Client: A phenylalanine in a loop marks this site on the target, L-ectoine synthase from Halomonas. The binder is a 72-residue minibinder.

The target sequence is: MKVWSKSELRNSFQHVDNHNFDSYRLLVSDDGAQYSVHDTVIRSGETLNICYKHQEEFVYMVSGTGYVYDCFSGVRHELSPGVCYYLSIGDEHELHAITDLRGICVFTPPTRGDEVHDDTGGYPAINDLVE

The starting binder is: SRAANAFAVRLLKGDRQKVRDWQAHGRNPEAGEKLSRHLEEAIAYQVRENPDMSPEGRRLLAELQRLLKEVQ

Predicted starting complex, target first:
Amino acid sequence: MKVWSKSELRNSFQHVDNHNFDSYRLLVSDDGAQYSVHDTVIRSGETLNICYKHQEEFVYMVSGTGYVYDCFSGVRHELSPGVCYYLSIGDEHELHAITDLRGICVFTPPTRGDEVHDDTGGYPAINDLVE
Amino acid sequence: SRAANAFAVRLLKGDRQKVRDWQAHGRNPEAGEKLSRHLEEAIAYQVRENPDMSPEGRRLLAELQRLLKEVQ
């Protein structure tokens, strides 16, 4: 059993803070779970083009407003507190923050915790999902 | 193989929903093109990873091919 606070992660490799977002990687692959968990704020007015080629993701919206655009269907989905969305591996989407948009993000397989999105809009593989 | 079939099942569920959403929301041409390429990649993966394809694997492949035709 492990207990920690978000504030203990400040100024560590598990805290990624840049122009686009402020993200605390709360649970990471080195912790030994089958998933990782991020607490991420996308800054107001930002748009991210995202395609995770090595992870599935579940997102729970904590606060703020925005929308996610599904690049395969052409559908815009409004985001507000309590809204959830799920991404299969390779689901190309755009994430649009109208206000600061905070979500809890669950990844499987787990992320290392220091990633920024690469040129393809995804995180690098740490443990490929192979079955 | 069992691993390849399990992967195809997960993809197929999401891909059915994507095709339904695309059809219901105006059949956006740019989204349809991306969805077609995605389905082509899923089909290629299923074929590559299942050289000795079981009856279940053949059924899964046929479903992916049917979804591709719905987008084309």
């Amino acid at each position: 059993m492990k207990v920690w606070s978000k504030s203990e992660l400040r100024n560590s490799f598990q805290h990624v803070d840049n122009h686009n977002f402020d993200s605390y990687r709360l649970l990471v692959s080195d912790d030994g779970a089958q998933y990782s968990v991020h607490d991420t704020v996308i800054r107001s007015g930002e748009t991210l083009n995202i395609c995770y080629k090595h992870q599935e993701e579940f997102v729970y919206m904590v606060s703020g407003t925005g929308y996610v655009y599904d690049c395969f269907s052409g559908v815009r989905h409004e985001l507000s507190p309590g809204v959830c969305y799920y991404l299969s591996i390779g689901d190309e989407h755009e994430l649009h923050a109208i206000t600061d948009l905070r979500g809890i993000c669950v990844f499987t397989p787990p992320t290392r915790g220091d990633e920024v999105h690469d040129d393809t809009g995804g995180y690098p593989a740490i443990n490929d999902l192979v079955e | 193989s069992r691993a390849a079939n399990a992967f195809a099942v997960r993809l197929l569920k999401g891909d059915r929903q994507k095709v339904r959403d695309w059809q219901a929301h105006g059949r956006n041409p740019e989204a349809g093109e991306k969805l077609s390429r995605h389905l082509e990649e899923a089909i290629a993966y299923q074929v590559r990873e299942n050289p000795d394809m079981s009856p279940e694997g053949r059924r899964l492949l046929a479903e992916l091919q049917r979804l591709l035709k719905e987008v084309q």

How do the two meet?

Consultant: Every structure and outcome here is a computational prediction, judged at the binding interface, and none is a measurement. That phenylalanine is the target's Phe72, and the binder surrounds it with Lys18 from helix 1 and Ala31, Lys34, Leu35 and His38 from helix 2. We can call the best design at any point the template, beginning with this one.

Client: Might the A31N variant be expected to bind the target more poorly?

Consultant: Yes, far poorer binding is expected. The binder's Ala31 rests its methyl group against the target's Phe72 and Ser73, and with asparagine there is no reliable bound arrangement. A larger, polar side chain probably fits badly so close to the loop.

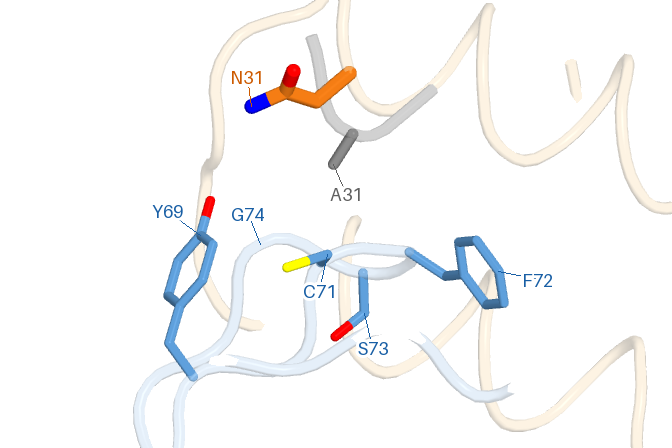
A31N is overlaid on the template's pose, with the old side chain gray, the new one orange and target residues, including Phe72 and Ser73, blue. Only one of the repeated predictions is pictured each time, with dashes for its possible hydrogen bonds; the text goes by what most predictions agree on, which may be fewer bonds.

Client: Is W22L an upgrade over the template for binding?

Consultant: No, it's a large predicted downgrade. Trp22, in the binder's first helix, lies against the target's Ser73, while the leucine variant cannot be placed with confidence. Leucine may be too small to replace the broad indole ring.

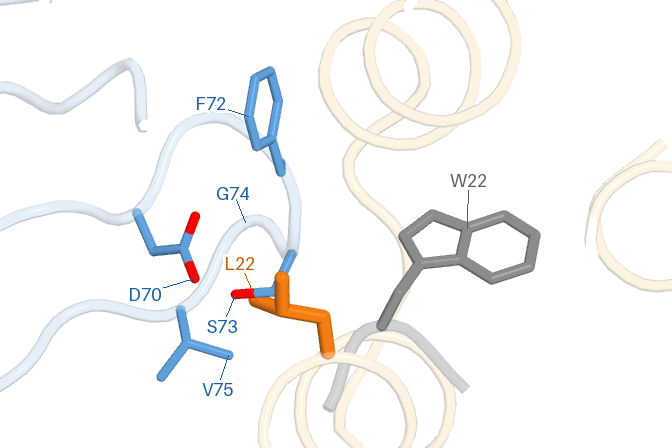
W22L is overlaid on the template's pose near target residues Phe72, Ser73 and Val75.

Client: Which way do you predict A31T shifts affinity?

Consultant: Downward; affinity likely drops sharply. Alanine's fit against the target's Phe72 and Ser73 gives way to an uncertain pose. Threonine branches right beside the backbone, which could crowd the loop or strain the binder's helix.

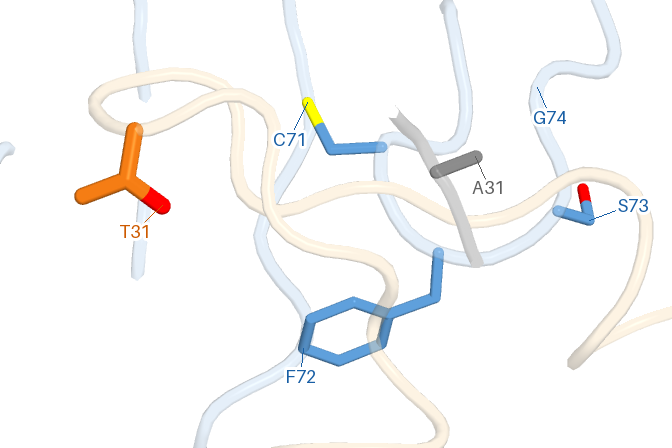
A31T is overlaid on the template's pose beside target residues Phe72 and Ser73.

Client: Is H25F predicted to strengthen or weaken binding?

Consultant: It is predicted to weaken it greatly. His25, on binder helix 1, touches Val75 in a target strand. Phenylalanine might seem a natural partner for valine, yet no convincing complex emerges. Histidine's smaller size or its polarity may matter, but the contacts don't settle it.

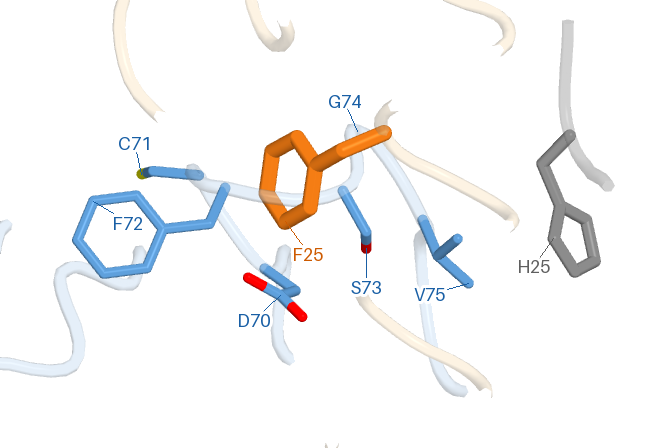
H25F is overlaid on the template's pose near target residues Asp70 and Val75.

Client: Does the R10Y variant bind less well than the template?

Consultant: Yes, much less well, according to the prediction. Arg10 on binder helix 1 forms a salt bridge with the target's Glu56. Tyrosine has no positive charge to offer that carboxylate, which may be why the variant finds no dependable placement.

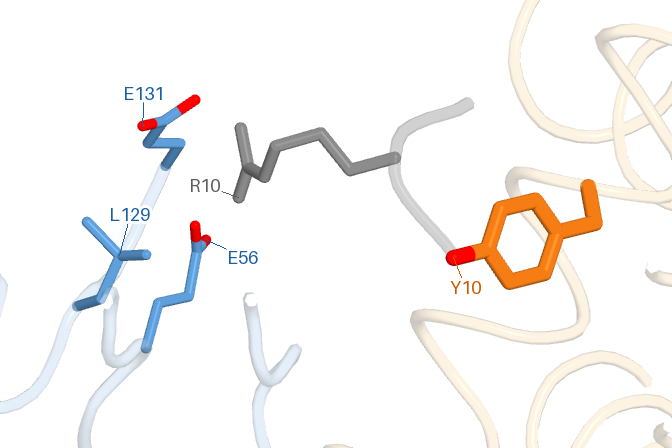
R10Y is overlaid on the template's pose near target residues Glu56, Leu129 and Glu131.

Client: If we introduce D21T, should we expect the binder to improve?

Consultant: Yes, a large improvement is expected. Asp21 on binder helix 1 sits close to the target's Asp70, putting two negative charges together. Neutral threonine only grazes the target's Ser73, so the gain plausibly comes from relieving repulsion. The pose also shifts, and the binder's Arg10 gains a hydrogen bond to the target's Tyr86. This variant becomes the template.

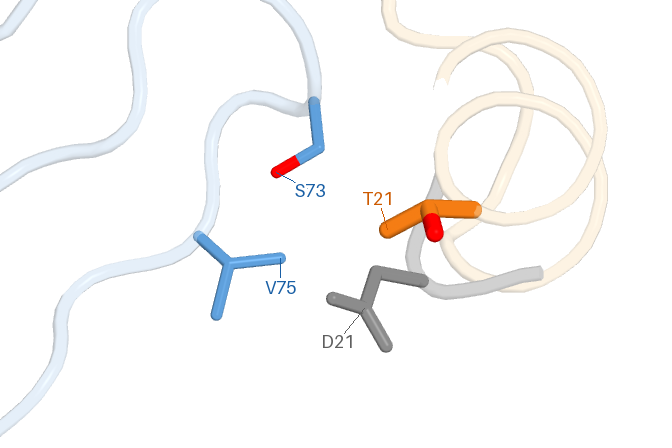
D21T is shown with target residues Ser73 and Val75.

Client: On this template, might A31N be expected to bind more poorly?

Consultant: Yes, much poorer binding is expected here too. Ala31 still meets the target's Phe72 and Ser73, and asparagine again leaves the docking uncertain. Removing the charge clash apparently does nothing to accommodate it.

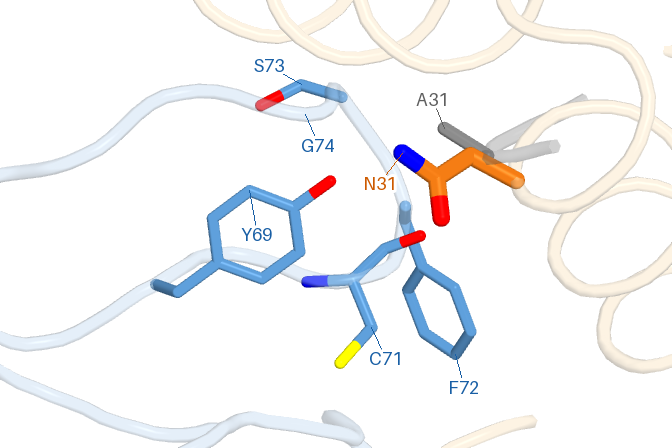
A31N is overlaid on the D21T template's pose beside target residues Phe72 and Ser73.

Client: Is A31W an upgrade for binding?

Consultant: No, it's predicted to be a steep downgrade. Tryptophan keeps alanine's contacts with the target's Phe72 and Ser73 and adds Gly74, but the binder moves. Its Phe7 and Leu11 now touch the target's Ile89, and its Lys18 hydrogen-bonds to that residue's backbone. Meanwhile Arg10 loses its bond to the target's Tyr86, and Lys34 stops packing against the target's Glu92. The bulky ring may force a poorer overall fit despite the added contacts.

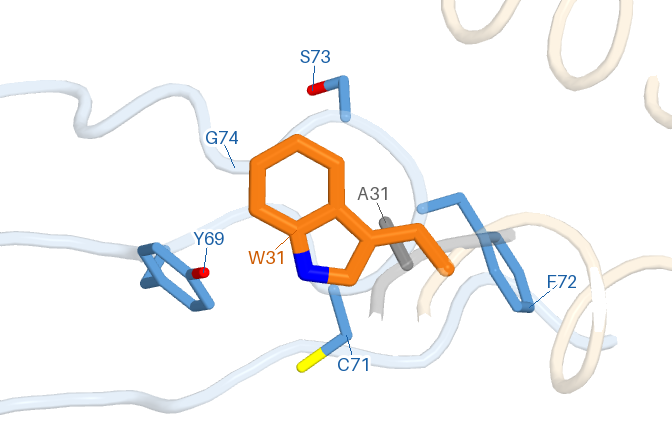
A31W is shown with target residues Phe72, Ser73 and Gly74.

Client: Predict the direction in which Y45N shifts affinity.

Consultant: Neither direction; affinity is likely about unchanged. At this position on binder helix 2, neither tyrosine nor asparagine makes a lasting contact with the target, which would explain the indifference. The template keeps Tyr45.

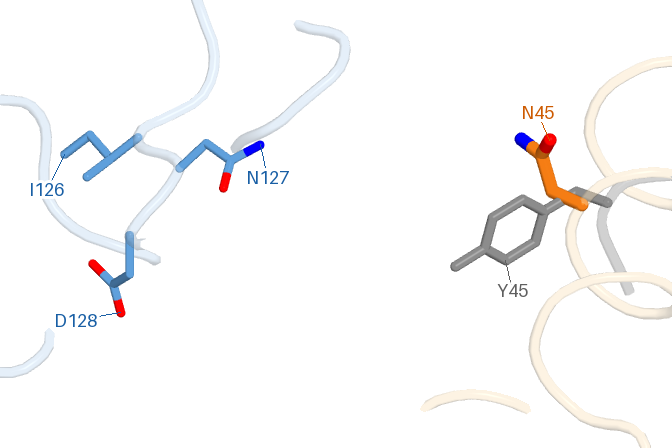
Y45N is shown with target residues Ile126, Asn127 and Asp128.

Client: Is the H38I variant predicted to strengthen or weaken binding?

Consultant: It is predicted to weaken it severely. The binder's His38 leans on the target's Phe72, and with isoleucine the complex is poorly defined. A flat imidazole ring may suit the aromatic partner better than a branched aliphatic group does.

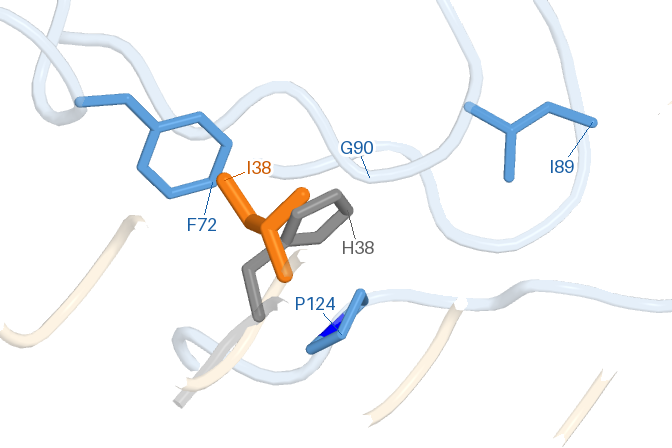
H38I is overlaid on the template's pose near target residues Phe72, Ile89 and Gly90.

Client: Does L35V bind less well than the template?

Consultant: Yes, its modelled binding is far weaker. The binder's Leu35 also presses against the target's Phe72, and valine yields no trustworthy pose. Though still hydrophobic, valine is shorter and less comfortable in a helix, so it may fail to reach the ring.

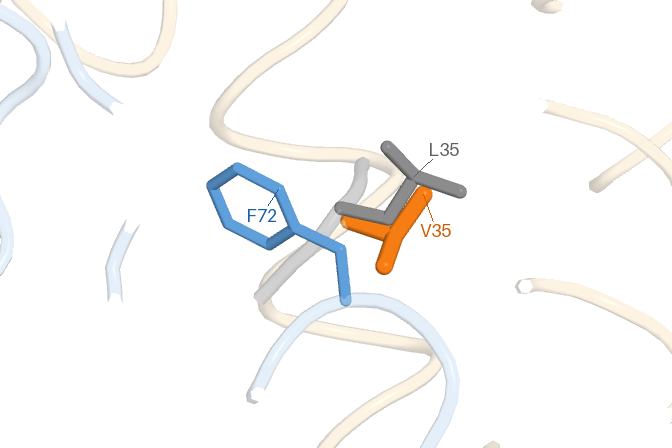
L35V is overlaid on the template's pose beside the target's Phe72.

Client: If we introduce A31L, should we expect an improvement?

Consultant: No, expect a large decline. Where alanine nestles against the target's Phe72 and Ser73, leucine leaves the binder without a clear docking position. Since leucine is nonpolar and favors helices, size looks like the problem shared by substitutions here.

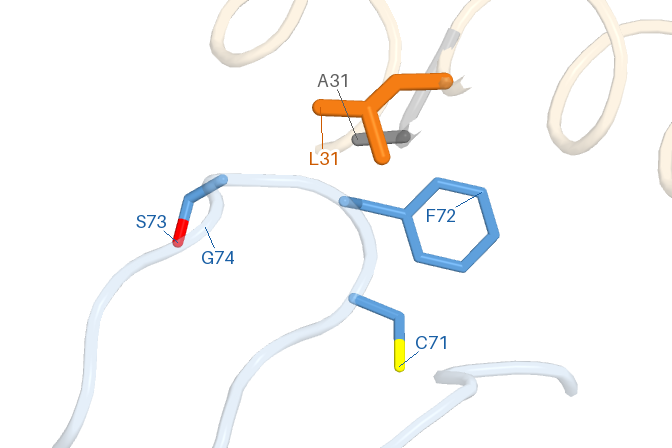
A31L is shown with target residues Cys71, Phe72 and Ser73.

Client: Might the K34W variant be expected to bind more poorly?

Consultant: Yes, far poorer binding is expected. The binder's Lys34 lies along the target's Phe72 and Glu92 and forms a salt bridge with the latter. Tryptophan replaces that flexible, charged chain with a rigid, neutral ring, and either difference could explain why no credible pose results.

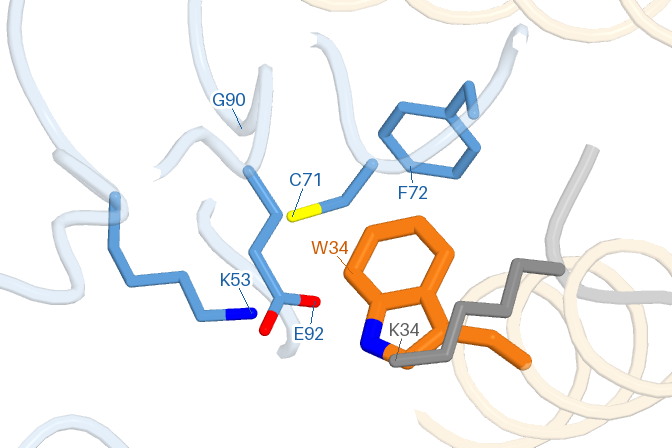
K34W is shown with target residues Lys53, Phe72 and Glu92.

Client: Is K34R an upgrade over the template?

Consultant: Yes, it's a predicted upgrade. Arginine keeps the salt bridge to the target's Glu92 and the contact with Phe72, while its other packing moves from Glu92 to Cys71. The pose shifts as well: the binder's Phe7 and Arg10 meet the target's Ile89, and Arg10 trades its hydrogen bond with Tyr86 for one to the backbone of the target's Thr108. A longer reach with the same charge may let the binder seat better. The template now carries D21T/K34R.

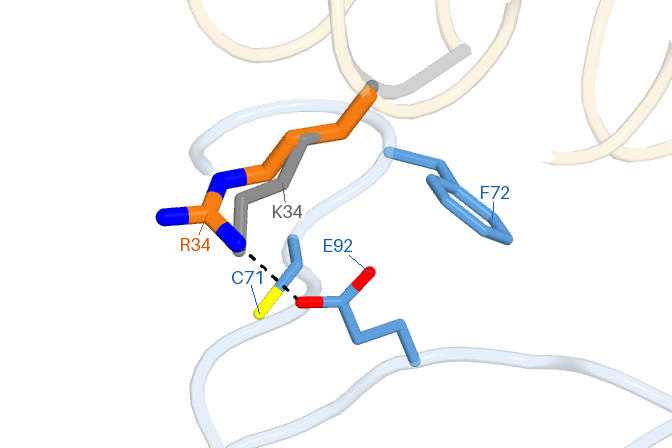
K34R is shown with target residues Cys71, Phe72 and Glu92.

Client: In which direction should A31M shift affinity?

Consultant: Downward; affinity likely falls a long way. Methionine retains alanine's contact with the target's Phe72 but loses Ser73. The binder's Arg10 also loses its hold on the target's Ile89 and Thr108. New packing, of binder Phe7 on target His54 and binder Arg10 on target Glu56, apparently doesn't compensate. Even a flexible side chain seems too big here.

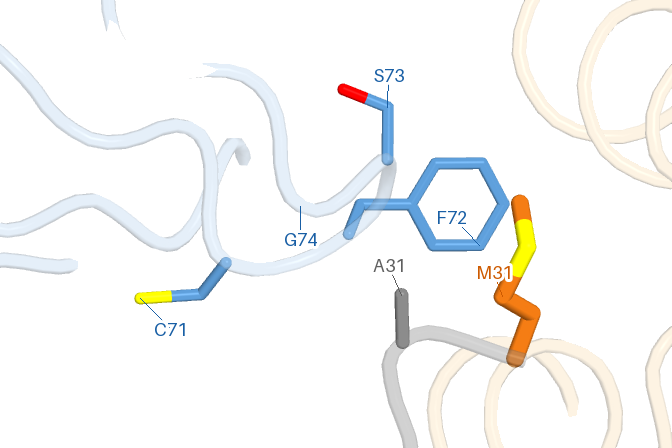
A31M is shown with target residues Phe72 and Ser73.

Client: Is R34M predicted to strengthen or weaken binding?

Consultant: It is predicted to weaken it greatly. Methionine touches the target's Cys71 and Glu92, but arginine's salt bridge to Glu92 and its contact with Phe72 are gone. That suggests a long chain is not enough without the positive charge.

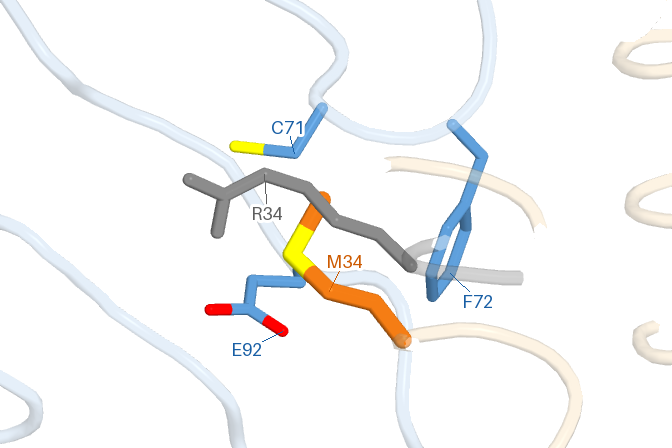
R34M is shown with target residues Cys71, Phe72 and Glu92.

Client: Which design comes out best overall?

Consultant: The D21T/K34R variant, which is predicted to bind far better than the start and has a confidently modelled interface.

Its sequence is: SRAANAFAVRLLKGDRQKVRTWQAHGRNPEAGERLSRHLEEAIAYQVRENPDMSPEGRRLLAELQRLLKEVQ

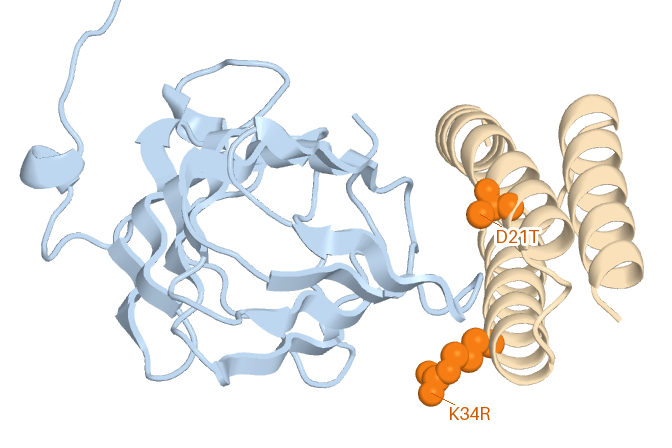
The whole complex shows the target in pale blue and the binder in pale orange, with the D21T/K34R side chains as orange spheres.

Client: So what does this target want from a binder?

Consultant: The predictions favor a close fit around the target's Phe72, made by the binder's Lys18, Ala31, Arg34, Leu35 and His38. Position 31 should stay small, since asparagine, threonine, leucine, methionine and tryptophan all fare far worse than alanine. Leucine is favored over valine at 35, and histidine over isoleucine at 38. Nearby, the binder's Trp22 and His25 are worth keeping, though each is compared with only one alternative.

Around that core, the predictions favor complementary charge. Binder position 34 wants a positive side chain for the target's Glu92, preferably arginine, and Arg10 suits the target's Glu56. Position 21 does better with neutral threonine than with an aspartate near the target's Asp70.

The modelled interface also has the binder's Phe7 and Leu11 against the target's Ile89, its Lys18 hydrogen-bonded to the target's Ser88 and Ile89 backbone, and its Glu41 paired with the target's Lys53, though no substitution tests these. The things to avoid are bulk at position 31, neutral replacements at 10 or 34, and a negative charge at 21.